Researcher: The target is a DUF1214 domain-containing protein from Rhodococcus, possibly just one domain of it, and the binder is a 79-residue minibinder.

Target sequence: MKSTMSGLGQAYLGAYLDADGNWLDGGRAYTLHVPAGVPAKLFWSATVYDVDTRCLVDNEQGRGDRGSRDTDLVVGDDGSVDLYFGPTAPPSRESNWVQTIPDRHWFCYFRLYGPLEPYFDRSWKLGDITGL

Starting binder: GKERGIRAYVYGEDAESLEDADISVDIPVSELGDDDDSEEGLMRLFDKVNERYEDEMEDIVRSKKLKRAYLYSETYVSN

Predicted structure:
């Protein structure tokens, strides 16, 4: 992917299928590993939407997103972040969790606000959402 | 004078460059409405444009049998 203007735009990565190629199931638990050094000038976020309605997930938490501006986000020793999706809270990681709804499919937009060169040259890359 | 706006590209993992994007569109700022001059205001303007192409993101996934689709947007100036 050829870079056009580092730091001056916005990028969405829309993830709809898990690592095995199945639609993301709101009744199942998943994780997304966000490698350290996300190349966003401003911030990044992961936001969960319902596939059928295209609206933010309508969960008990009242929010569909987690991101770098969340002060309660648990960050790993190496600067990476593990995000969680599923109907129930993961132990000790509620702050990194977006609740999904059983019997619904969802998708995630991972947004980089002001993406930088490592995004475009793929030296930093986001892996698949994986089932737990 | 010059026209300012948002240029957006919608593409799958198979694109080798933005020139290969499934969709490339220019939306002048006059069609988007005003926002403030801050970086946050610019990011809200990008979000407004990008939300218009959410259906096309999913269409790429379904039609090309991909796990993911991408959208990248940037400002432009033209005459």
């Amino acid at each position: 992917m050829k870079s056009t203007m580092s730091g001056l735009g916005q990028a969405y990565l829309g993830a709809y299928l898990d690592a095995d190629g199945n639609w993301l199931d709101g009744g199942r638990a998943y994780t997304l590993h966000v490698p350290a050094g996300v190349p966003a000038k401003l911030f990044w976020s992961a936001t969960v939407y319902d596939v059928d309605t295209r609206c933010l997930v309508d969960n008990e938490q009242g929010r569909g997103d987690r991101g770098s501006r969340d002060t309660d986000l648990v960050v790993g020793d190496d600067g990476s972040v593990d995000l969680y999706f599923g109907p129930t809270a993961p132990p000790s990681r509620e702050s990194n969790w977006v609740q999904t709804i059983p019997d619904r499919h969802w998708f995630c937009y991972f947004r980089l606000y002001g993406p930088l060169e490592p995004y475009f040259d793929r030296s930093w890359k986001l892996g698949d959402i994986t089932g737990l | 004078g010059k026209e300012r706006g948002i240029r957006a590209y919608v593409y799958g993992e198979d694109a080798e460059s933005l020139e290969d994007a499934d969709i490339s569109v220019d939306i002048p700022v006059s069609e988007l409405g005003d926002d403030d001059d801050s970086e946050e205001g610019l990011m809200r303007l990008f979000d407004k444009v990008n939300e218009r192409y959410e259906d096309e993101m999913e269409d790429i996934v379904r039609s090309k049998k991909l796990k993911r689709a991408y959208l990248y947007s940037e400002t432009y100036v033209s005459n």

What does the site look like?

Modeller: It centres on the target strand from G9 to A15. The binder's third strand pairs with it through backbone hydrogen bonds, while its first helix lies across target Y12, Y109, R54 and Y16. All structures and effects here come from computer prediction, not measurement.

Researcher: Binder N50, in the first helix, hydrogen-bonds to target Q10 and packs against Y12. Does N50->Q reduce affinity?

Modeller: No, predicted affinity increases, and this variant becomes the running best. Q50 gives up target Q10 but keeps Y12, and both packs against and hydrogen-bonds to Y109. Binder D47 also gains a salt bridge to target R111. The extra methylene probably lets one side chain span both tyrosines.

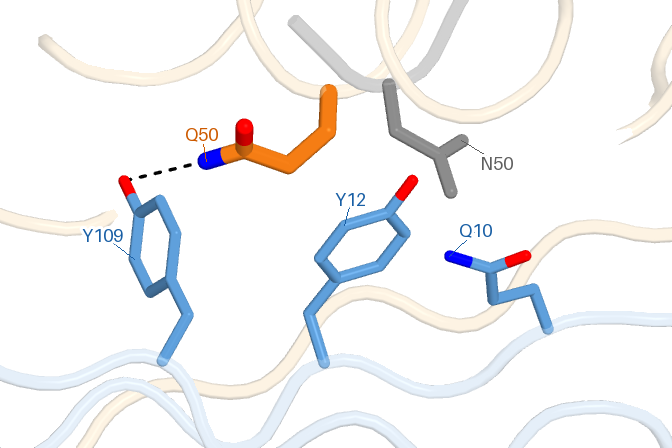
N50->Q near target Q10, Y12 and Y109, with the old side chain gray, the new one orange and target residues blue. Throughout, dashed lines are the polar contacts of just the one model drawn; the description keeps to bonds found in a majority of the models.

Researcher: In the third strand, A69 pairs with the backbone of target G14, and T75 grazes target L8. How does A69->Q/T75->L affect the bound state?

Modeller: It is strongly destabilised in the prediction. Q69 keeps the pairing and L75 meets target M5, but binder K67 loses its backbone bond to target Y16 and its packing on L17. Glutamine may crowd that end of the strand, though this variant cannot separate the two changes.

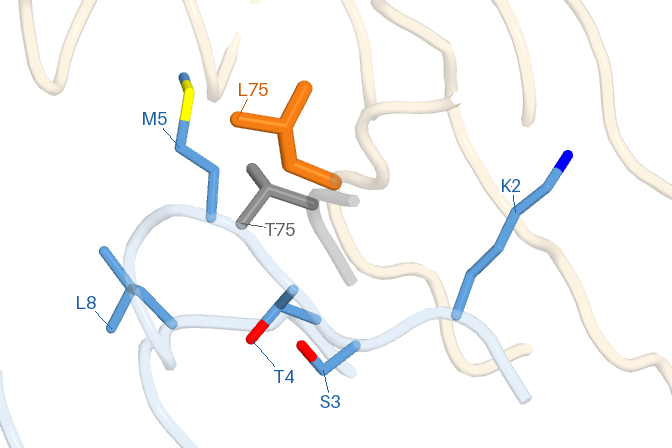
T75->L near target T4, M5 and L8.

Researcher: R7, in the first strand, has no steady contact, and binder L42, in the helix, rests on target M5. Good or bad for binding: R7->K/L42->I?

Modeller: Neither, by prediction. Neither new residue holds a contact, so touching M5 seems dispensable.

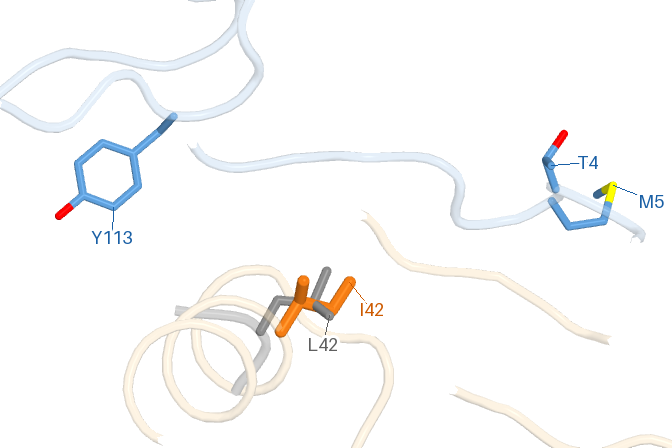
L42->I near target T4, M5 and Y113.

Researcher: Helix residue V61 packs against target Y16 and L17, and A69 pairs with target G14. Does V61->I/A69->G reduce affinity?

Modeller: Yes, predicted affinity decreases. I61 keeps only Y16, and although G69 still pairs, binder K67 again loses those contacts with Y16 and L17. Flexible glycine could loosen the strand, or the larger isoleucine could displace the target loop.

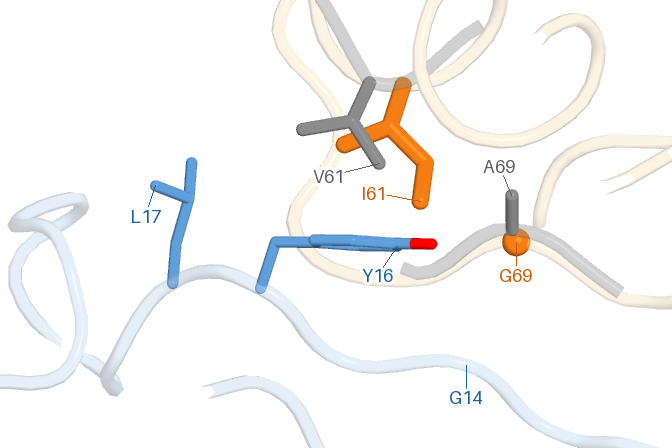
V61->I/A69->G near target G14, Y16 and L17.

Researcher: Loop residue E13 brushes target R122. D47, in the helix, hydrogen-bonds to target Y12 and forms a salt bridge with R111. What does E13->W/D47->E do to the bound state?

Modeller: It is essentially unaltered in the model. W13 finds no steady partner, while E47 keeps the salt bridge and a hydrogen bond to Y12. Either acid length appears to serve.

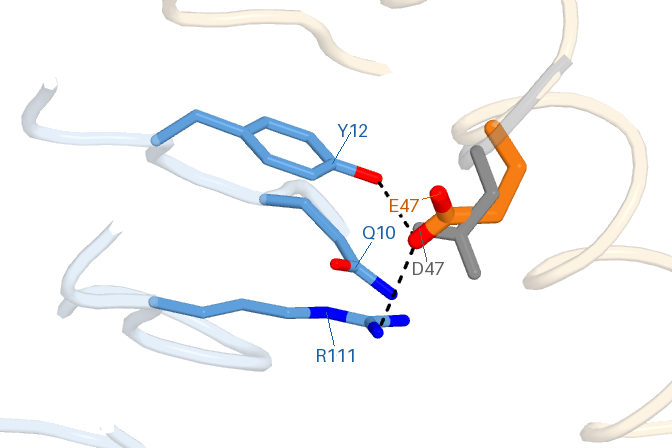
D47->E near target Q10, Y12 and R111.

Researcher: Binder T75 only skims target L8. Is T75->Q good or bad for binding?

Modeller: Neither, as predicted. Q75 makes no lasting contact, and there was probably little to lose.

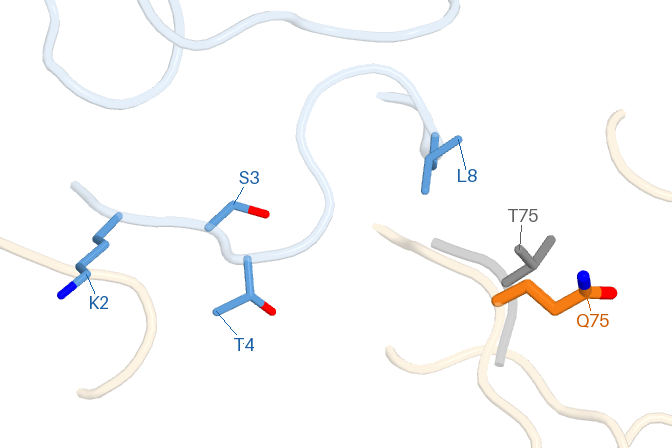
T75->Q near target S3, T4 and L8.

Researcher: Helix residue E39 packs on target L42 and forms a salt bridge with target R69. Y72, in the third strand, packs against target G9, Q10, A11, P115 and F120. Does E39->P/Y72->E reduce affinity?

Modeller: Yes, predicted affinity falls sharply. P39 loses both contacts, and E72 trades its whole patch for packing and a hydrogen bond with target Y119. The salt bridge from binder D47 to target R111 also goes. A carboxylate is probably a poor substitute for a ring on that largely nonpolar surface, but proline removes interactions too and may share the blame.

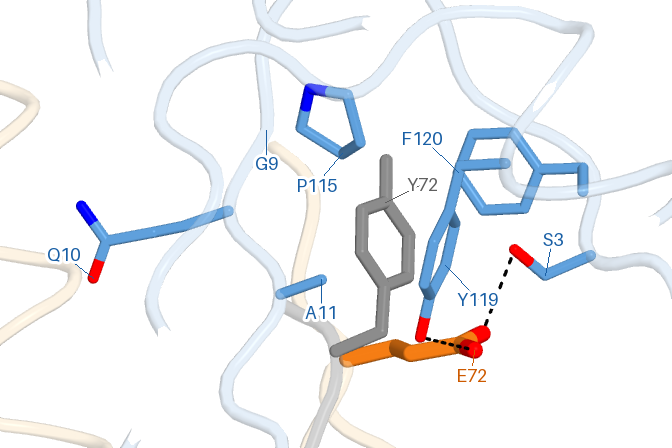
Y72->E near target Q10, A11, P115, Y119 and F120.

Researcher: E13 lies at the edge of target R122, while strand residue L71 pairs with target Y12 and packs against it. How would you characterise the bound state with E13->L/L71->W?

Modeller: Greatly destabilised, in the prediction. L13 gains a backbone hydrogen bond to R122 and W71 keeps its contacts, but binder F46 and D47 lose their backbone-mediated bonds to Y12. I suspect the bulky indole pushes the helix away, although it isn't tested alone.

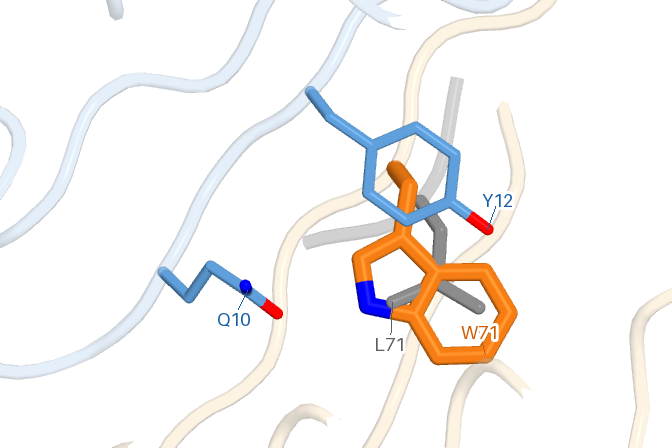
L71->W near target Q10 and Y12.

Researcher: Helix residue E58 packs against target Y16 and W23 and forms a salt bridge with R54. Good or bad for binding: E58->R?

Modeller: The prediction says neither. R58 packs against target Y16, V51 and R54, and hydrogen-bonds to the V51 backbone, despite the like charge on R54. Either the salt bridge matters little or the new contacts compensate.

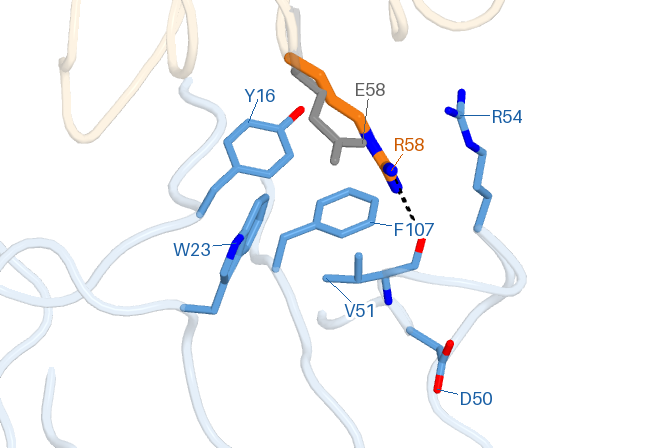
E58->R near target Y16, W23, V51 and R54.

Researcher: Binder L66, in the loop before the third strand, hardly reaches target L17. Does L66->I reduce affinity?

Modeller: No, predicted affinity seems steady. I66 is just as peripheral, which may explain why its branching matters little.

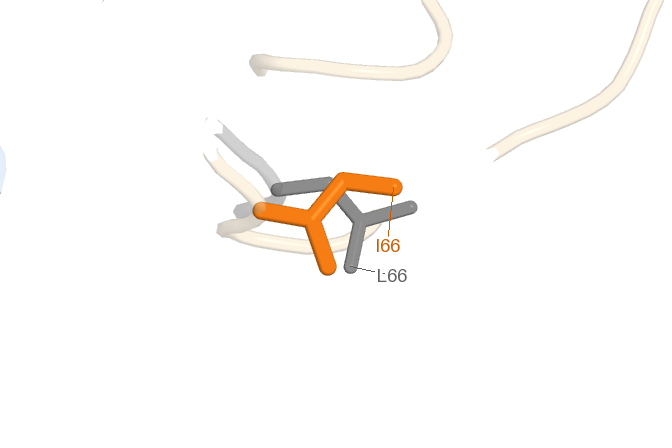
L66->I, with no target residue close enough to draw.

Researcher: Helix residues E54 and E58 both form salt bridges with target R54. E54 also packs against it, and E58 against target Y16 and W23. What is the impact of E54->Q/E58->L on the bound state?

Modeller: It is predicted to be stabilised, and this becomes the running best. Q54 hydrogen-bonds to target Y109, L58 keeps the packing on Y16 and W23, and binder R68 gains a salt bridge to target D128. Neutral side chains may suit this aromatic surface because they cost less to strip of water, and binder D55 still pairs with R54. Neither change can be credited alone.

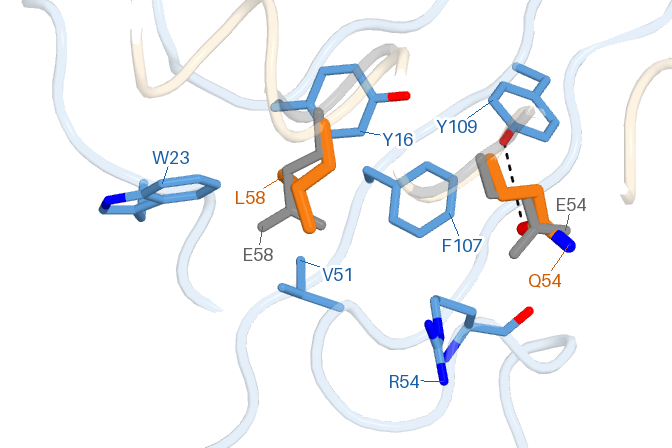
E54->Q/E58->L near target Y16, W23, R54 and Y109.

Researcher: Q50 packs against target Y12 and Y109 and hydrogen-bonds to the latter. T75 now hydrogen-bonds to the backbone of target G7. Is Q50->L/T75->L good or bad for binding?

Modeller: Neither, in the model. L50 still touches both tyrosines, and L75 only grazes target S3, T4 and L8. Both lost hydrogen bonds look expendable.

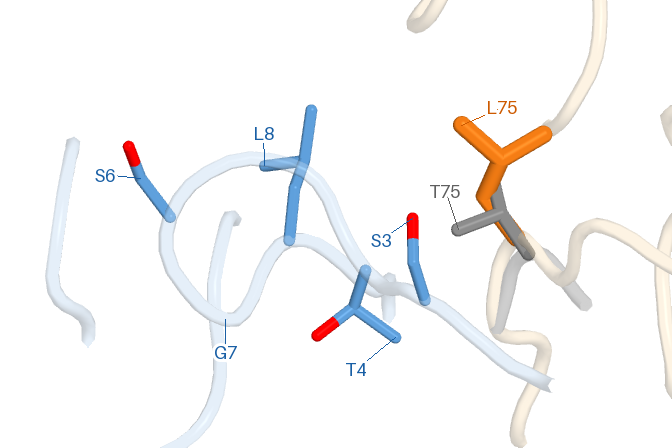
T75->L near target S3, T4, G7 and L8.

Researcher: Strand residue E74 makes glancing contact with target L8 and G9. Does E74->Q reduce affinity?

Modeller: No, computed affinity holds steady. Q74 packs against target M5. The acid had no salt bridge, so its charge probably contributed little.

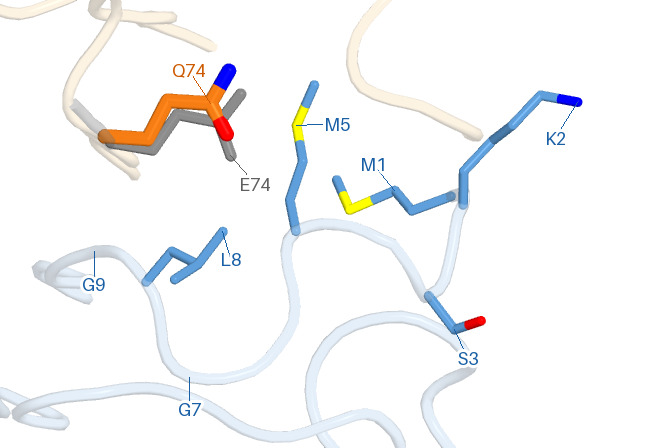
E74->Q near target M5, L8 and G9.

Researcher: What about Q50->L alone, replacing the amide that touches target Y12 and bonds to Y109? How does the bound state respond?

Modeller: It is predicted to stay much the same. L50 packs against both rings without the hydrogen bond. This suggests that contact with both tyrosines, which asparagine lacked, matters more than polarity.

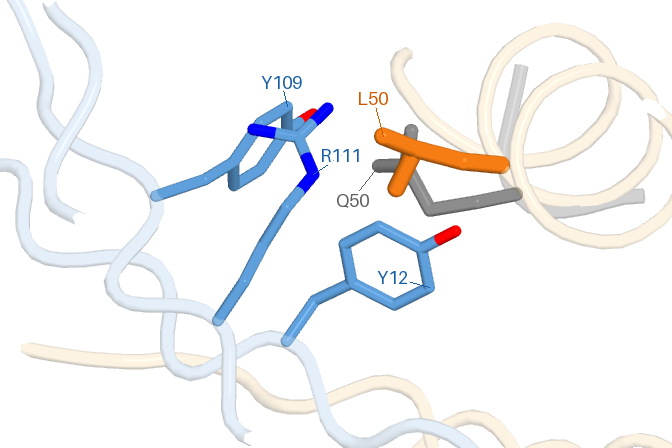
Q50->L near target Y12, Y109 and R111.

Researcher: Binder L71 has both backbone pairing and side-chain packing with target Y12. Good or bad for binding: L71->I?

Modeller: Bad, by prediction. I71 makes the same contacts, so they don't explain the loss. Together with the tryptophan variant, it suggests a space that fits leucine's shape closely.

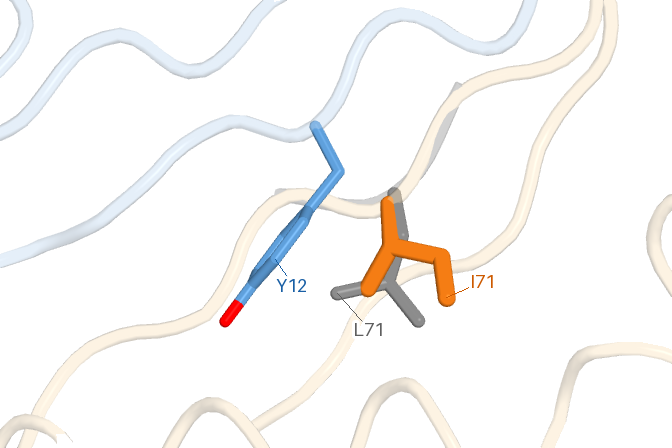
L71->I beside target Y12.

Researcher: Does T75->L alone reduce affinity, given that threonine bonds to the backbone of target G7?

Modeller: No, affinity seems steady in the model. L75 makes a backbone hydrogen bond with target L8 instead. That tolerance points to A69->Q as the likelier cause of the earlier large loss, though the running best has changed since.

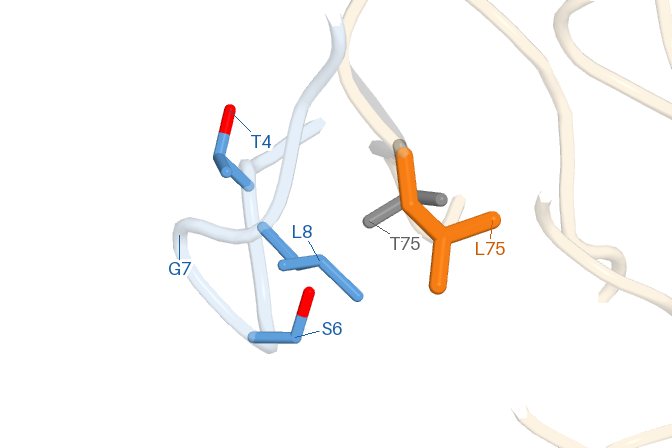
T75->L near target S6, G7 and L8.

Researcher: In the third strand, Y70 packs against target L13, and E74 skims L8 and G9. How does Y70->G/E74->Q affect the bound state?

Modeller: It is about unaltered in the prediction. G70 only brushes target Y12 and Q74 only G9, while binder L18 gains packing on target F120. The ring at 70 seems dispensable, perhaps because the new packing compensates.

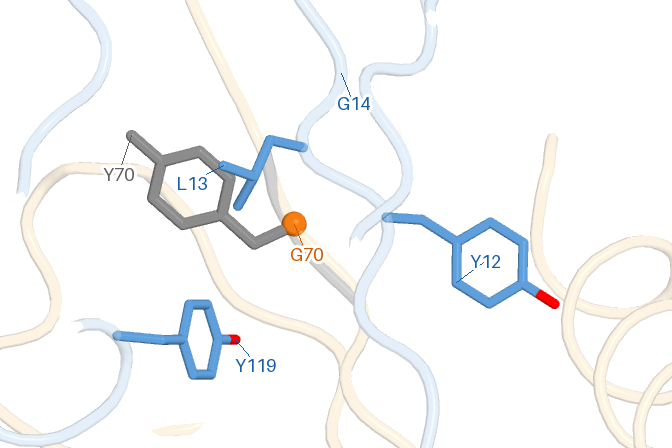
Y70->G near target Y12, L13, G14 and Y119.

Researcher: Binder E13 has just a marginal contact with target R122. Is E13->W alone good or bad for binding?

Modeller: Neither, as modelled. W13 hydrogen-bonds to R122 through its backbone, and the indole finds nothing to pack against, so the side chain probably matters little.

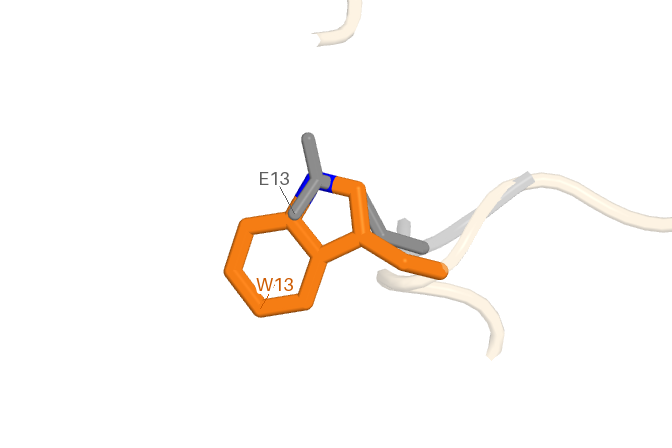
E13->W, with no target residue close enough to draw.

Researcher: Loop residue K67 bonds to the backbones of target Y16, L17 and A19, packs against L17, A19 and D128, and forms a salt bridge with D128. A69 pairs with target G14. Does K67->M/A69->Q reduce affinity?

Modeller: Yes, predicted affinity decreases. M67 keeps the packing and the Y16 bond but loses the salt bridge and the other hydrogen bonds. Q69 still pairs, while binder R68 loses its packing on G14. Losing lysine's amine plausibly hurts, but every variant altering A69 has fared worse, so either change could be responsible.

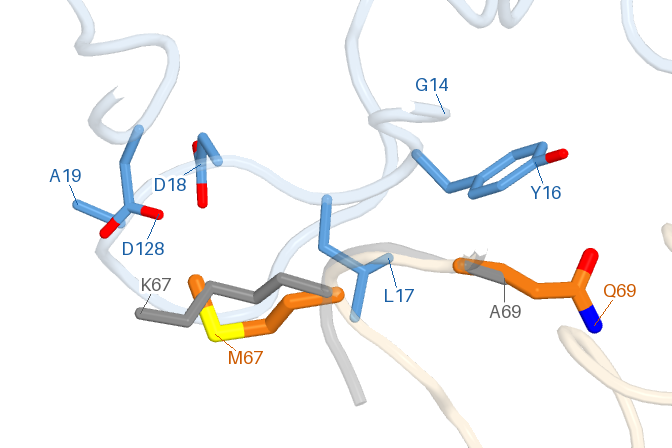
K67->M/A69->Q near target G14, Y16, L17, A19 and D128.

Researcher: Which design is best overall?

Modeller: The one carrying N50->Q/E54->Q/E58->L. Its predicted binding is far better than the start's, and its interface is modelled with confidence.

Final binder: GKERGIRAYVYGEDAESLEDADISVDIPVSELGDDDDSEEGLMRLFDKVQERYQDEMLDIVRSKKLKRAYLYSETYVSN

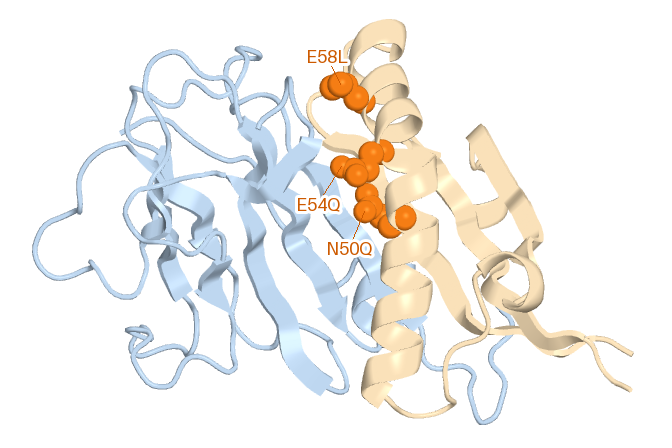
The final complex, with the target pale blue, the binder pale orange and the changed side chains as orange spheres.

Researcher: So what does this target want from a binder?

Modeller: The predictions favor a strand that pairs with target Q10, Y12 and G14 through binder positions 73, 71 and 69. Leucine at 71 has direct support, since even isoleucine does worse. Evidence from paired changes also favors a small alanine at 69, an aromatic ring at 72 against target P115 and F120, and lysine at 67 facing target D128.

On the helix, they favor glutamine or leucine at 50 to span target Y12 and Y109, and an acid at 47 facing target R111. Glutamine at 54 and leucine at 58 together suit target Y109, Y16 and W23 better than two glutamates. Binder positions 13, 66, 70, 74 and 75 look tolerant and offered no predicted gain.

They argue against extra bulk or beta branching at 71 and, less certainly, against glycine or glutamine at 69, isoleucine at 61, proline at 39, an acid at 72 and removing the charge at 67.